# Shaping a nanobody against a DNA repair methyltransferase

The starting design was a 118-residue nanobody set against methylated-DNA--protein-cysteine methyltransferase from Arachidicoccus soli. Every structure and binding outcome here was computed, not measured.

Target sequence: MIFRRKQSNIAFSKKSSISRYYITFTKDTMLYYSYIETPVGLMQIEANEVATTSILFVDEKEDDIEESSLTKMAAKQLNEYFDKKRKSFNIPLAIDGSAFQQSVWEHVEGIPFGKTATYLHVSKQLNNAGSVRAVGAANGKNRFAIVIPCHRVIAANGGLTGYAWGLWRKEWLLQHEGVIKQTKLFD

Starting nanobody: QVQLQESGGGLVQAGGSLRLSCAASGTTISNYPNGWYRQAPGKEREFVATISKGGNKFYADSVKGRFTISRDNAKNTVYLQMNSLKPEDTAVYYCAVFGNGPHSQEYWGQGTQVTVSS

Co-folded model of the target and the binder:
């Protein structure tokens, strides 16, 4: 991991569908947790006082956790997504990653509910700054399941190829969003 | 060697009921999400129901109120009670056990045919 100072990465760039904070939290920051049970497993929402720091699939709840208004708000939005009452999110995110990773996630965030993009399309949107493989690797480091919708990025032949939380979840999420899978090419 | 064995499929008249069973070996299914999926001829496999590790139950809209998923942890078995069956429910029904975490694995049964006649 490349160590770097984060002042230049604190950005108040906002998109119409999501508010974003590019911040890092300091050591000893109080962390808050909420959990939701979903058709695709248990999700943990982690936040500091300012922004959501991760949204992950986990095996079990942590002991001795405290909720915050922010984790509860994110949990509500995710429950609404699973209930088909929400198609976009308004959750403050604490983004931590390389400049390349952040640029990938920013483009991926723009893919609407029920739509997909290819890894190649994303690479081209970055002026080929990274290869298709590098885009896939950046998606594998996504810490915000569903809210940064890397499940919407697929291979050119329609193959799902990979997902940080398992291909069965990627398939489920795409079907939930009404995406019809493209027939796979021969091996 | 995780193995999933479905049973309970068959031919039933519309409005009838069936209970599917999925007996598992090689894993403790209560540690993971378990699900039922179905595939009709010419269609993609679709979600029917899931029971979470914590016992919470989720259903596709097309089956809510008619189907009930349940799990017997002592028998390591997941069930699908199907009531008020419609011809549209005709499909091969698959049980599945999904792993947790970032490297989740998925295990599928062989499927059991359910045919609902009008």
């Amino acid at each position: 991991m490349i160590f770097r100072r984060k002042q230049s990465n604190i950005a108040f760039s906002k998109k119409s569908s999501i508010s974003r904070y590019y911040i890092t939290f300091t050591k000893d920051t109080m962390l808050y947790y909420s959990y939701i049970e979903t058709p695709v497993g248990l999700m943990q929402i982690e936040a500091n006082e300012v922004a959501t720091t991760s949204i992950l699939f986990v095996d079990e709840k942590e002991d001795d956790i405290e909720e915050s208004s922010l984790t509860k708000m994110a949990a509500k939005q995710l429950n609404e997504y699973f209930d088909k009452k929400r198609k976009s999110f308004n959750i403050p995110l604490a983004i931590d990653g390389s400049a390349f990773q952040q640029s990938v996630w920013e483009h991926v965030e723009g893919i609407p509910f029920g739509k997909t993009a290819t890894y190649l399309h994303v690479s081209k949107q970055l002026n080929n700054a990274g290869s298709v493989r590098a885009v896939g690797a950046a998606n594998g480091k996504n810490r915000f399941a569903i809210v940064i919708p890397c499940h919407r990025v697929i291979a050119a032949n329609g193959g799902l190829t990979g997902y940080a939380w398992g291909l069965w979840r990627k398939e489920w999420l795409l079907q939930h969003e009404g995406v019809i899978k493209q027939t796979k090419l021969f091996d | 060697q995780v193995q999933l064995q479905e049973s309970g499929g068959g031919l039933v008249q519309a409005g009838g009921s069936l209970r599917l069973s999925c007996a598992a070996s090689g894993t403790t299914i209560s540690n993971y999400p378990n699900g039922w999926y179905r595939q009709a001829p010419g269609k993609e496999r679709e979600f029917v129901a899931t029971i979470s590790k914590g016992g919470n139950k989720f259903y596709a809209d097309s089956v809510k109120g008619r189907f009930t998923i349940s799990r017997d942890n002592a028998k390591n078995t997941v069930y699908l009670q199907m009531n008020s069956l419609k011809p549209e429910d005709t499909a091969v029904y698959y049980c599945a056990v999904f792993g947790n975490g970032p490297h989740s694995q998925e295990y599928w049964g062989q499927g059991t045919q359910v045919t609902v006649s009008s």

Numbering runs sequentially along each chain, without an antibody scheme.

The binder's CDR2 lay along the target's E37 to P39 stretch: binder T50, N56 and F58 packed there, binder S52 hydrogen-bonded to target E37, and binder K53 formed a salt bridge with target E60. CDR3 reached the target's D59 loop and the helix bearing W168 and R169. Farther along that helix, framework F47 packed on target W172, and the backbone of framework R45 bonded to target Q175.

Each round applied swaps to the reference, the best design up to that point.

## Round 1

With F98->L and G101->A in CDR3, the binder was predicted to end up weaker. Binder F98 had packed on target W168, and the G101 backbone had hydrogen-bonded to target R169. The variant had no reliable pose. Leucine may have been a poor substitute for a flat ring against tryptophan, but the swaps were not tested separately.

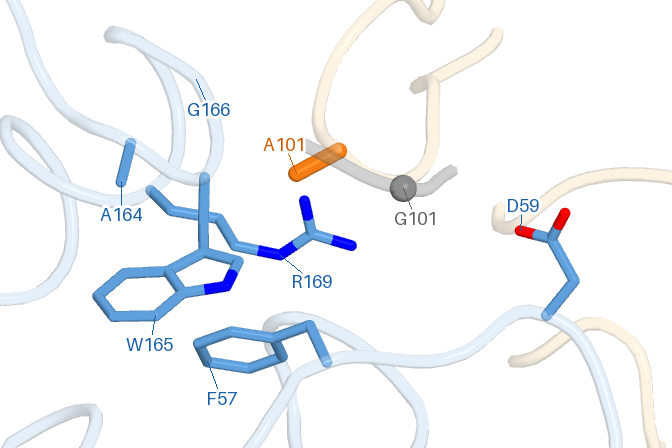
G101->A near target F57, D59 and R169, with the old side chain gray, the new one orange and target residues blue. Each close-up shows one of several predicted models, with close polar atoms joined by dashes; some don't hold up in repeat predictions, and the text doesn't count them.

## Round 2

For G101->R and P102->V, the model gave severely impaired binding and no dependable placement. Binder P102 had only grazed target A164 to G166. Arginine put a long, positive side chain where glycine had bonded to the equally positive target R169, so crowding or repulsion was plausible.

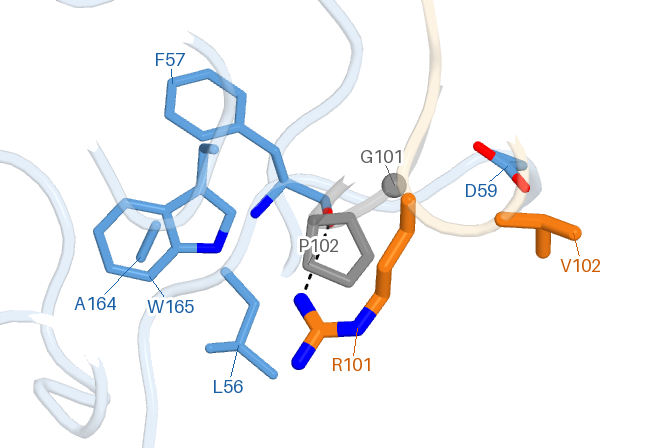
G101->R and P102->V near target F57, D59, A164 and W165.

## Round 3

Against the reference, F98->R, N100->Q and G101->S were predicted to be far worse. The original residues had met target W168, D59 and R169, respectively. No convincing pose emerged to apportion blame, although this was another loss in which the binder's ring at 98 had been removed.

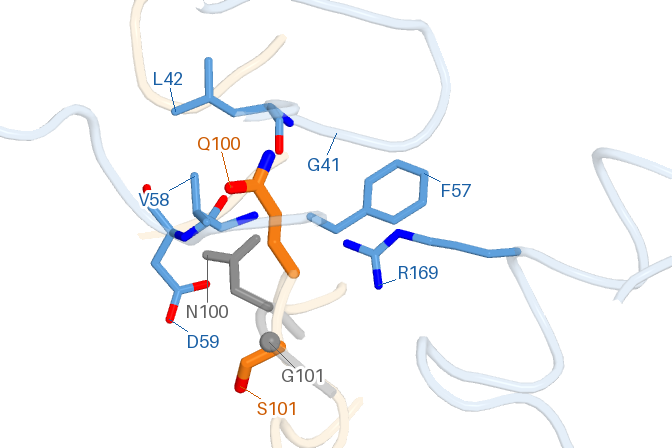
N100->Q and G101->S near target F57, V58, D59 and R169.

## Round 4

Compared with the reference, the binder carrying G54->A and N56->K in CDR2 showed a gain in predicted affinity. Binder A54 still only brushed target E37, while K56 packed on it as asparagine had. A positive charge beside that glutamate may have helped, though no salt bridge appeared. Framework E44 also gained a hydrogen bond to target Q175. Both swaps were carried forward.

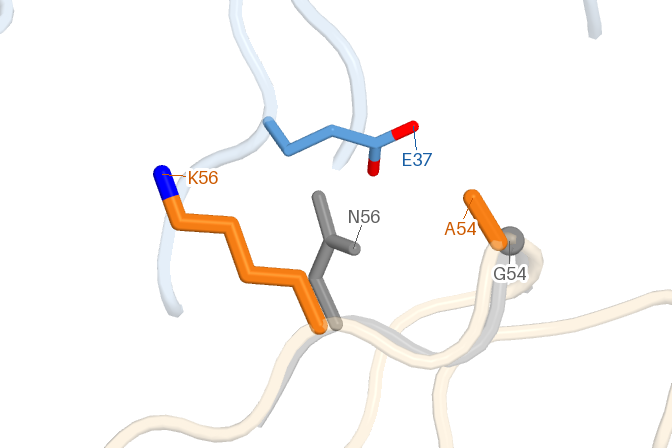
N56->K and G54->A beside target E37.

## Round 5

Swapping in F58->R, P102->W and S104->I left a much weaker binder in the prediction, with no trustworthy pose. Binder F58 had covered target E37, T38 and P39, and S104 had hydrogen-bonded to target W168. Aromatic rings pack well on proline, and isoleucine lacks serine's hydroxyl, so either loss could have mattered, as could the added bulk at 102.

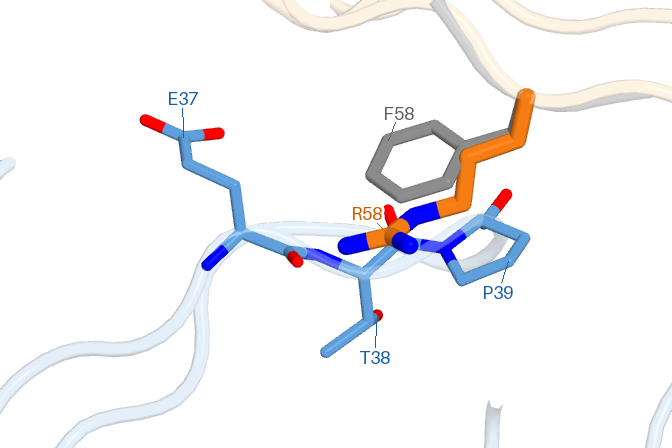
F58->R near target E37, T38 and P39, with the variant laid onto the earlier design's pose.

## Round 6

The model returned improved binding for A54->Y and P102->K. Where alanine had hardly reached target E37, binder Y54 packed on both E37 and L42, suggesting that the ring filled unused space along those strands. Binder K102 remained peripheral, like the proline. Binder K53 gained a hydrogen bond to the target's D59 backbone and the G99 backbone gained one to target R169, while S104 lost its bond to target W168. This became the reference.

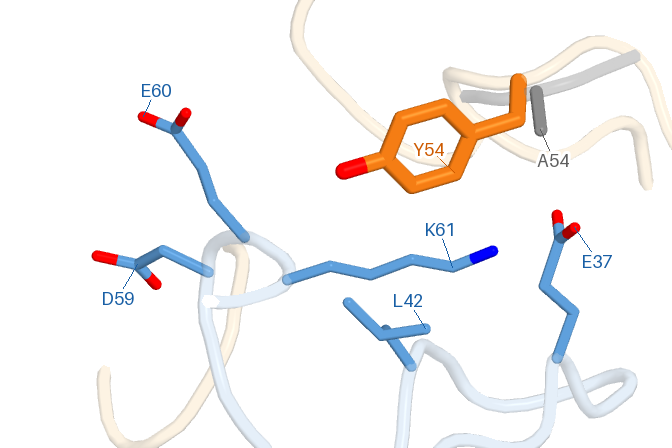
A54->Y among target E37, L42, D59, E60 and K61.

## Round 7

Next to the reference, S52->T and N100->S came out far worse in the computation. Binder T52 kept the hydrogen bond to target E37, and S100 replaced packing on target D59 with a hydrogen bond. However, binder T50 lost its bond to the target's P39 backbone, and G99 lost its bond to target R169. Those losses may have outweighed the local gain.

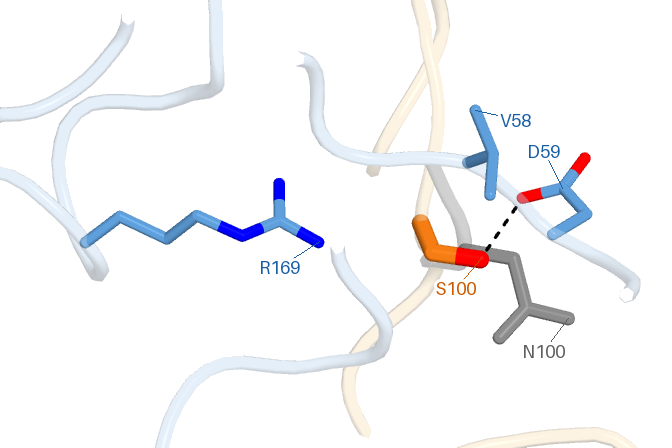
N100->S near target V58, D59 and R169.

## Round 8

The binder carrying K102->M and E106->T in CDR3 showed a large loss of predicted affinity. Binder K102 had merely skimmed the target, whereas E106 had packed on target W168. Threonine might have been too short to take over that contact, but no credible pose was available to check.

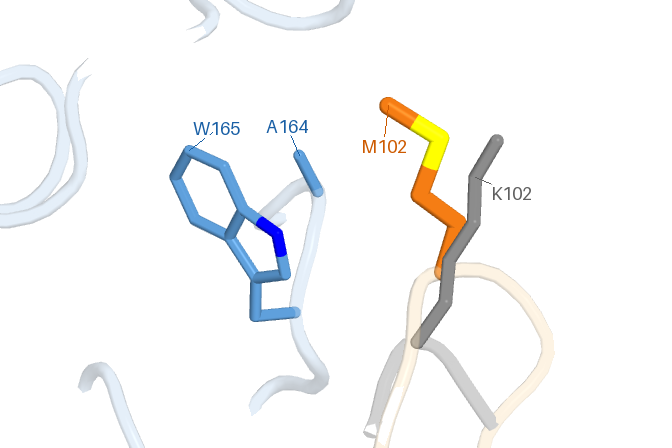
K102->M near target A164 and W165.

## Round 9

With F58->G and S104->Y, the binder was expected to be much weaker, and its placement was uncertain. Glycine removed the binder's ring from target E37 to P39. Tyrosine added bulk where serine had lightly touched target G166 and W168. A gap at one site and crowding at the other were both possible.

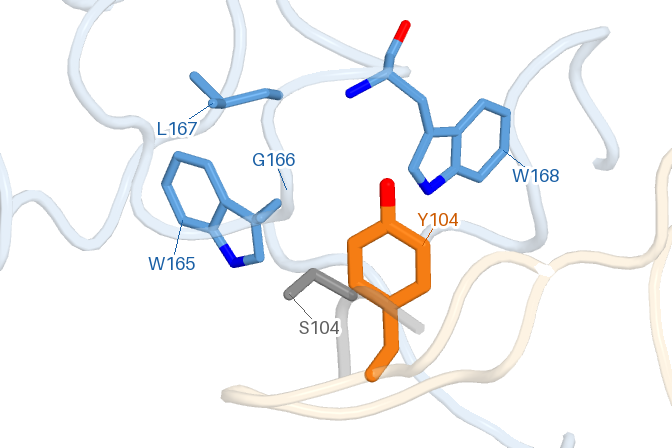
S104->Y near target W165 to W168, with the variant laid onto the earlier design's pose.

## Round 10

Modelled binding was badly impaired for F98->I and G101->L, again without a settled pose. Isoleucine removed the aromatic partner of target W168. The binder's G101 backbone had by now been bonding to target D59 as well as R169, and leucine may have been too large for so close an approach.

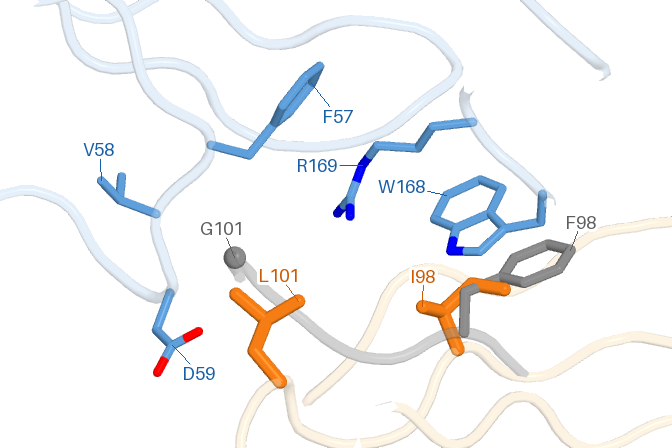
G101->L and F98->I near target F57, V58, D59, W168 and R169, with the variant laid onto the earlier design's pose.

## Round 11

Set against the reference, N100->K and G101->A were predicted to be better. Binder K100 packed on target D59 as asparagine had, now with a complementary charge. A101 added packing on target F57 and V58 and kept the backbone bond to D59, though not to R169. Binder E44 no longer sat close to the like-charged target E171, while Y54 lost contact with target L42 and G99 lost its R169 bond.

Both swaps were kept. Alanine's success here, with F98 intact, cast suspicion on F98->L in round 1, although the background also differed.

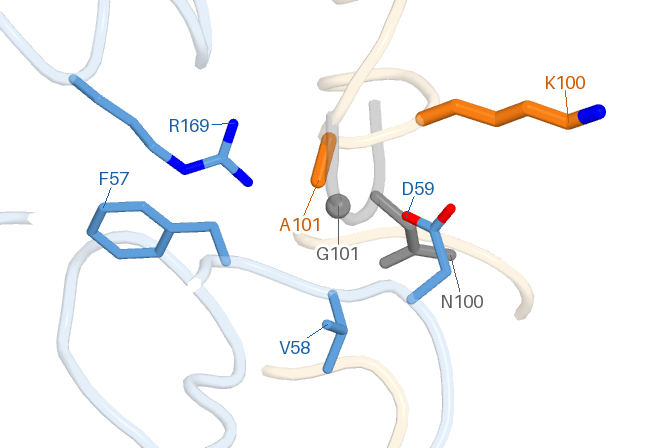
G101->A and N100->K near target F57, V58, D59 and R169.

## Round 12

Swapping in F98->T and K102->P gave a far weaker predicted binder. Binder T98 still packed on target W168, though with less surface to offer, and P102 stayed marginal. Binder K100 lost its packing on target D59, and A101 its packing on target F57. New bonds from S104 to target W168 and R169, and renewed Y54 contact with target L42, apparently did not compensate.

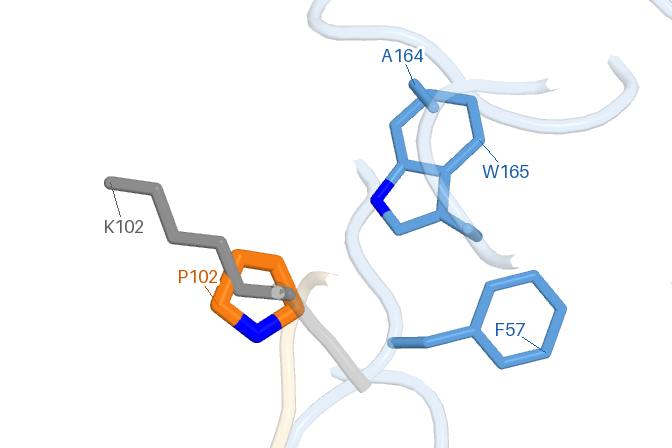
K102->P near target F57, A164 and W165.

## Round 13

For P33->L in CDR1, together with S52->T and S104->G, the model indicated improved binding. Proline had scarcely met target G41, but binder L33 packed on target V40, G41 and W168, plausibly filling a hydrophobic gap between loop and helix. T52 kept the bond to target E37, and G104 stayed in light contact. Binder Y54 regained target L42, while K53 and E106 lost bonds to the target backbone.

All three swaps entered the reference. Threonine at 52, also present in round 7, could therefore be accommodated in this setting.

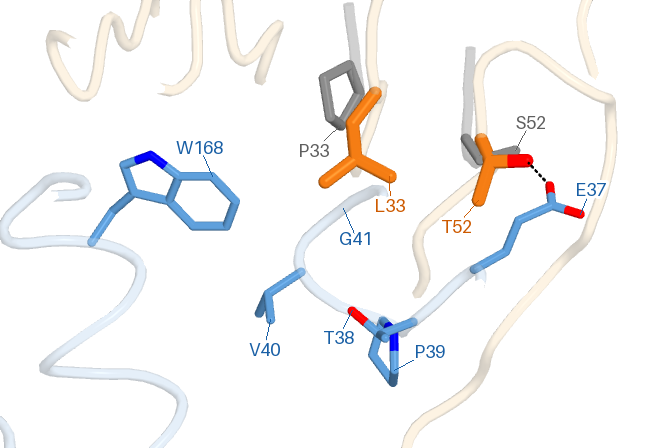
P33->L and S52->T near target E37 to G41 and W168.

## Round 14

Relative to the reference, the binder carrying Y54->I and F58->Y lost predicted affinity. Binder Y54 had packed on target E37, L42 and K61 and bonded to the K61 backbone; isoleucine kept only E37. Binder Y58 still covered target T38 and P39 and bonded to the E37 backbone. However, binder T52 lost its E37 bond and L33 its contact with target G41. The shorter reach at 54 was a likely contributor.

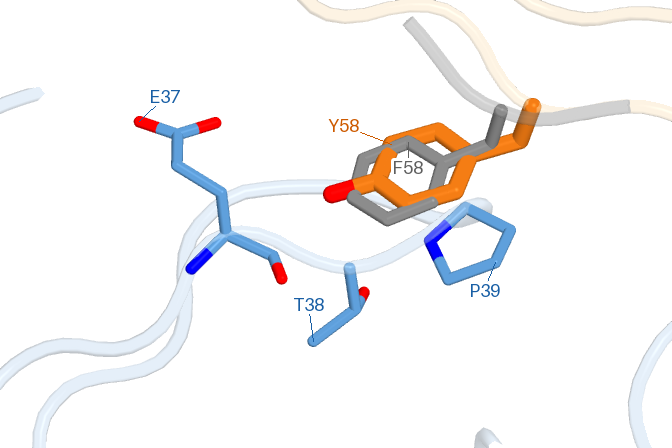
F58->Y beside target E37, T38 and P39.

## Round 15

With L33->I and E106->N, the binder was predicted to end up much weaker. Binder I33 held target G41 and W168 but lost V40, perhaps because isoleucine branches closer to the backbone. N106 still packed on target W168, and binder Y54 slipped off target L42. These modest changes did not fully explain so large a drop.

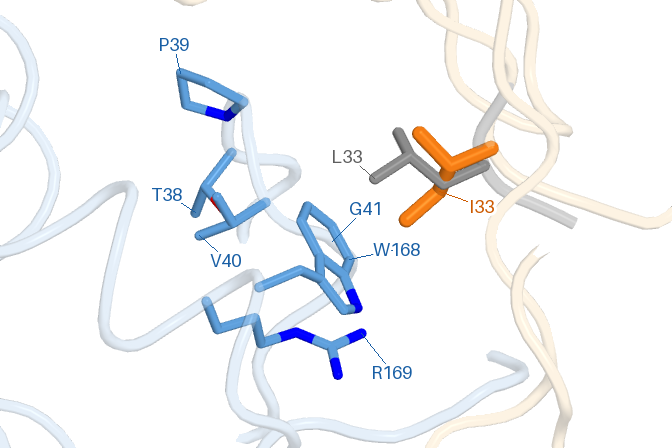
L33->I near target P39, V40, G41 and W168.

## Round 16

The model gave heavily impaired binding for K100->V and G104->D. Binder K100 had been lightly touching target D59; valine made no lasting contact. D104 brushed only target G166, where glycine had skirted W165, W168 and R169 too. Binder A101 lost target F57 and V58, and K53 lost its salt bridge to target E60. Binder H103 gained contacts with F57 and K53 bonded to the D59 backbone, suggesting an unprofitable rearrangement.

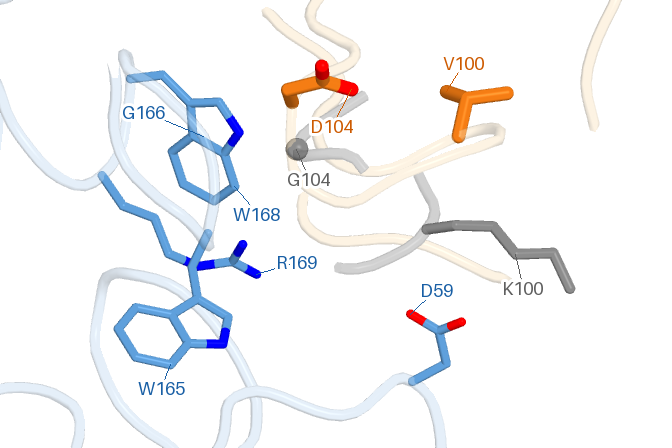
G104->D and K100->V near target D59, W165, G166, W168 and R169.

## The resulting design and its lessons

The best design came from round 13. Its modelled interface was confident, and it was predicted to bind far better than the start.

Final nanobody: QVQLQESGGGLVQAGGSLRLSCAASGTTISNYLNGWYRQAPGKEREFVATITKYGKKFYADSVKGRFTISRDNAKNTVYLQMNSLKPEDTAVYYCAVFGKAKHGQEYWGQGTQVTVSS

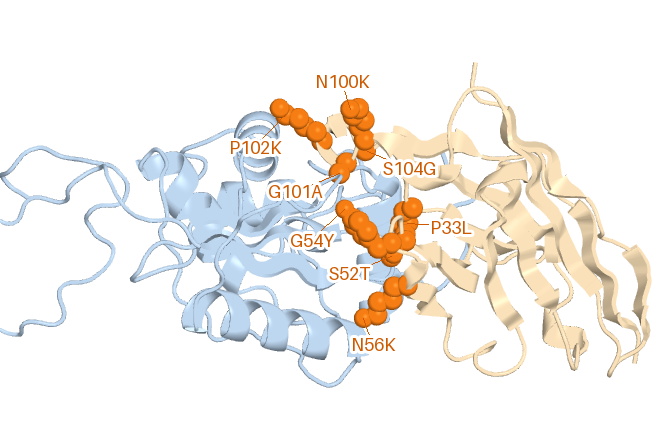
The whole final complex, with the target pale blue, the binder pale orange and side chains that differ from the start as orange spheres.

Because swaps always came in groups, these preferences are inferences. Around target W168, the predictions favored phenylalanine at binder 98, glutamate at 106 and leucine at 33, which also reached target V40 and G41. Along target E37 to P39, they favored phenylalanine at binder 58, small hydroxyl side chains at 50 and 52, and tyrosine at 54, extending to target L42 and K61.

Lysines at binder 53, 56 and 100 suited the acidic target E60, E37 and D59. Alanine at binder 101 fitted against target F57 and V58, while the lysine at 102 had no clear role. The framework supplied the rest: binder F47 on target W172, E44 and R45 at target Q175, and D61 in a salt bridge with target K84.

The predictions disfavored every variant that replaced binder F58, F98 or E106, or put anything larger than alanine at 101 or serine at 104. Overall, they favored close hydrophobic packing, positive charge near the target's acidic residues and small side chains at those two CDR3 positions.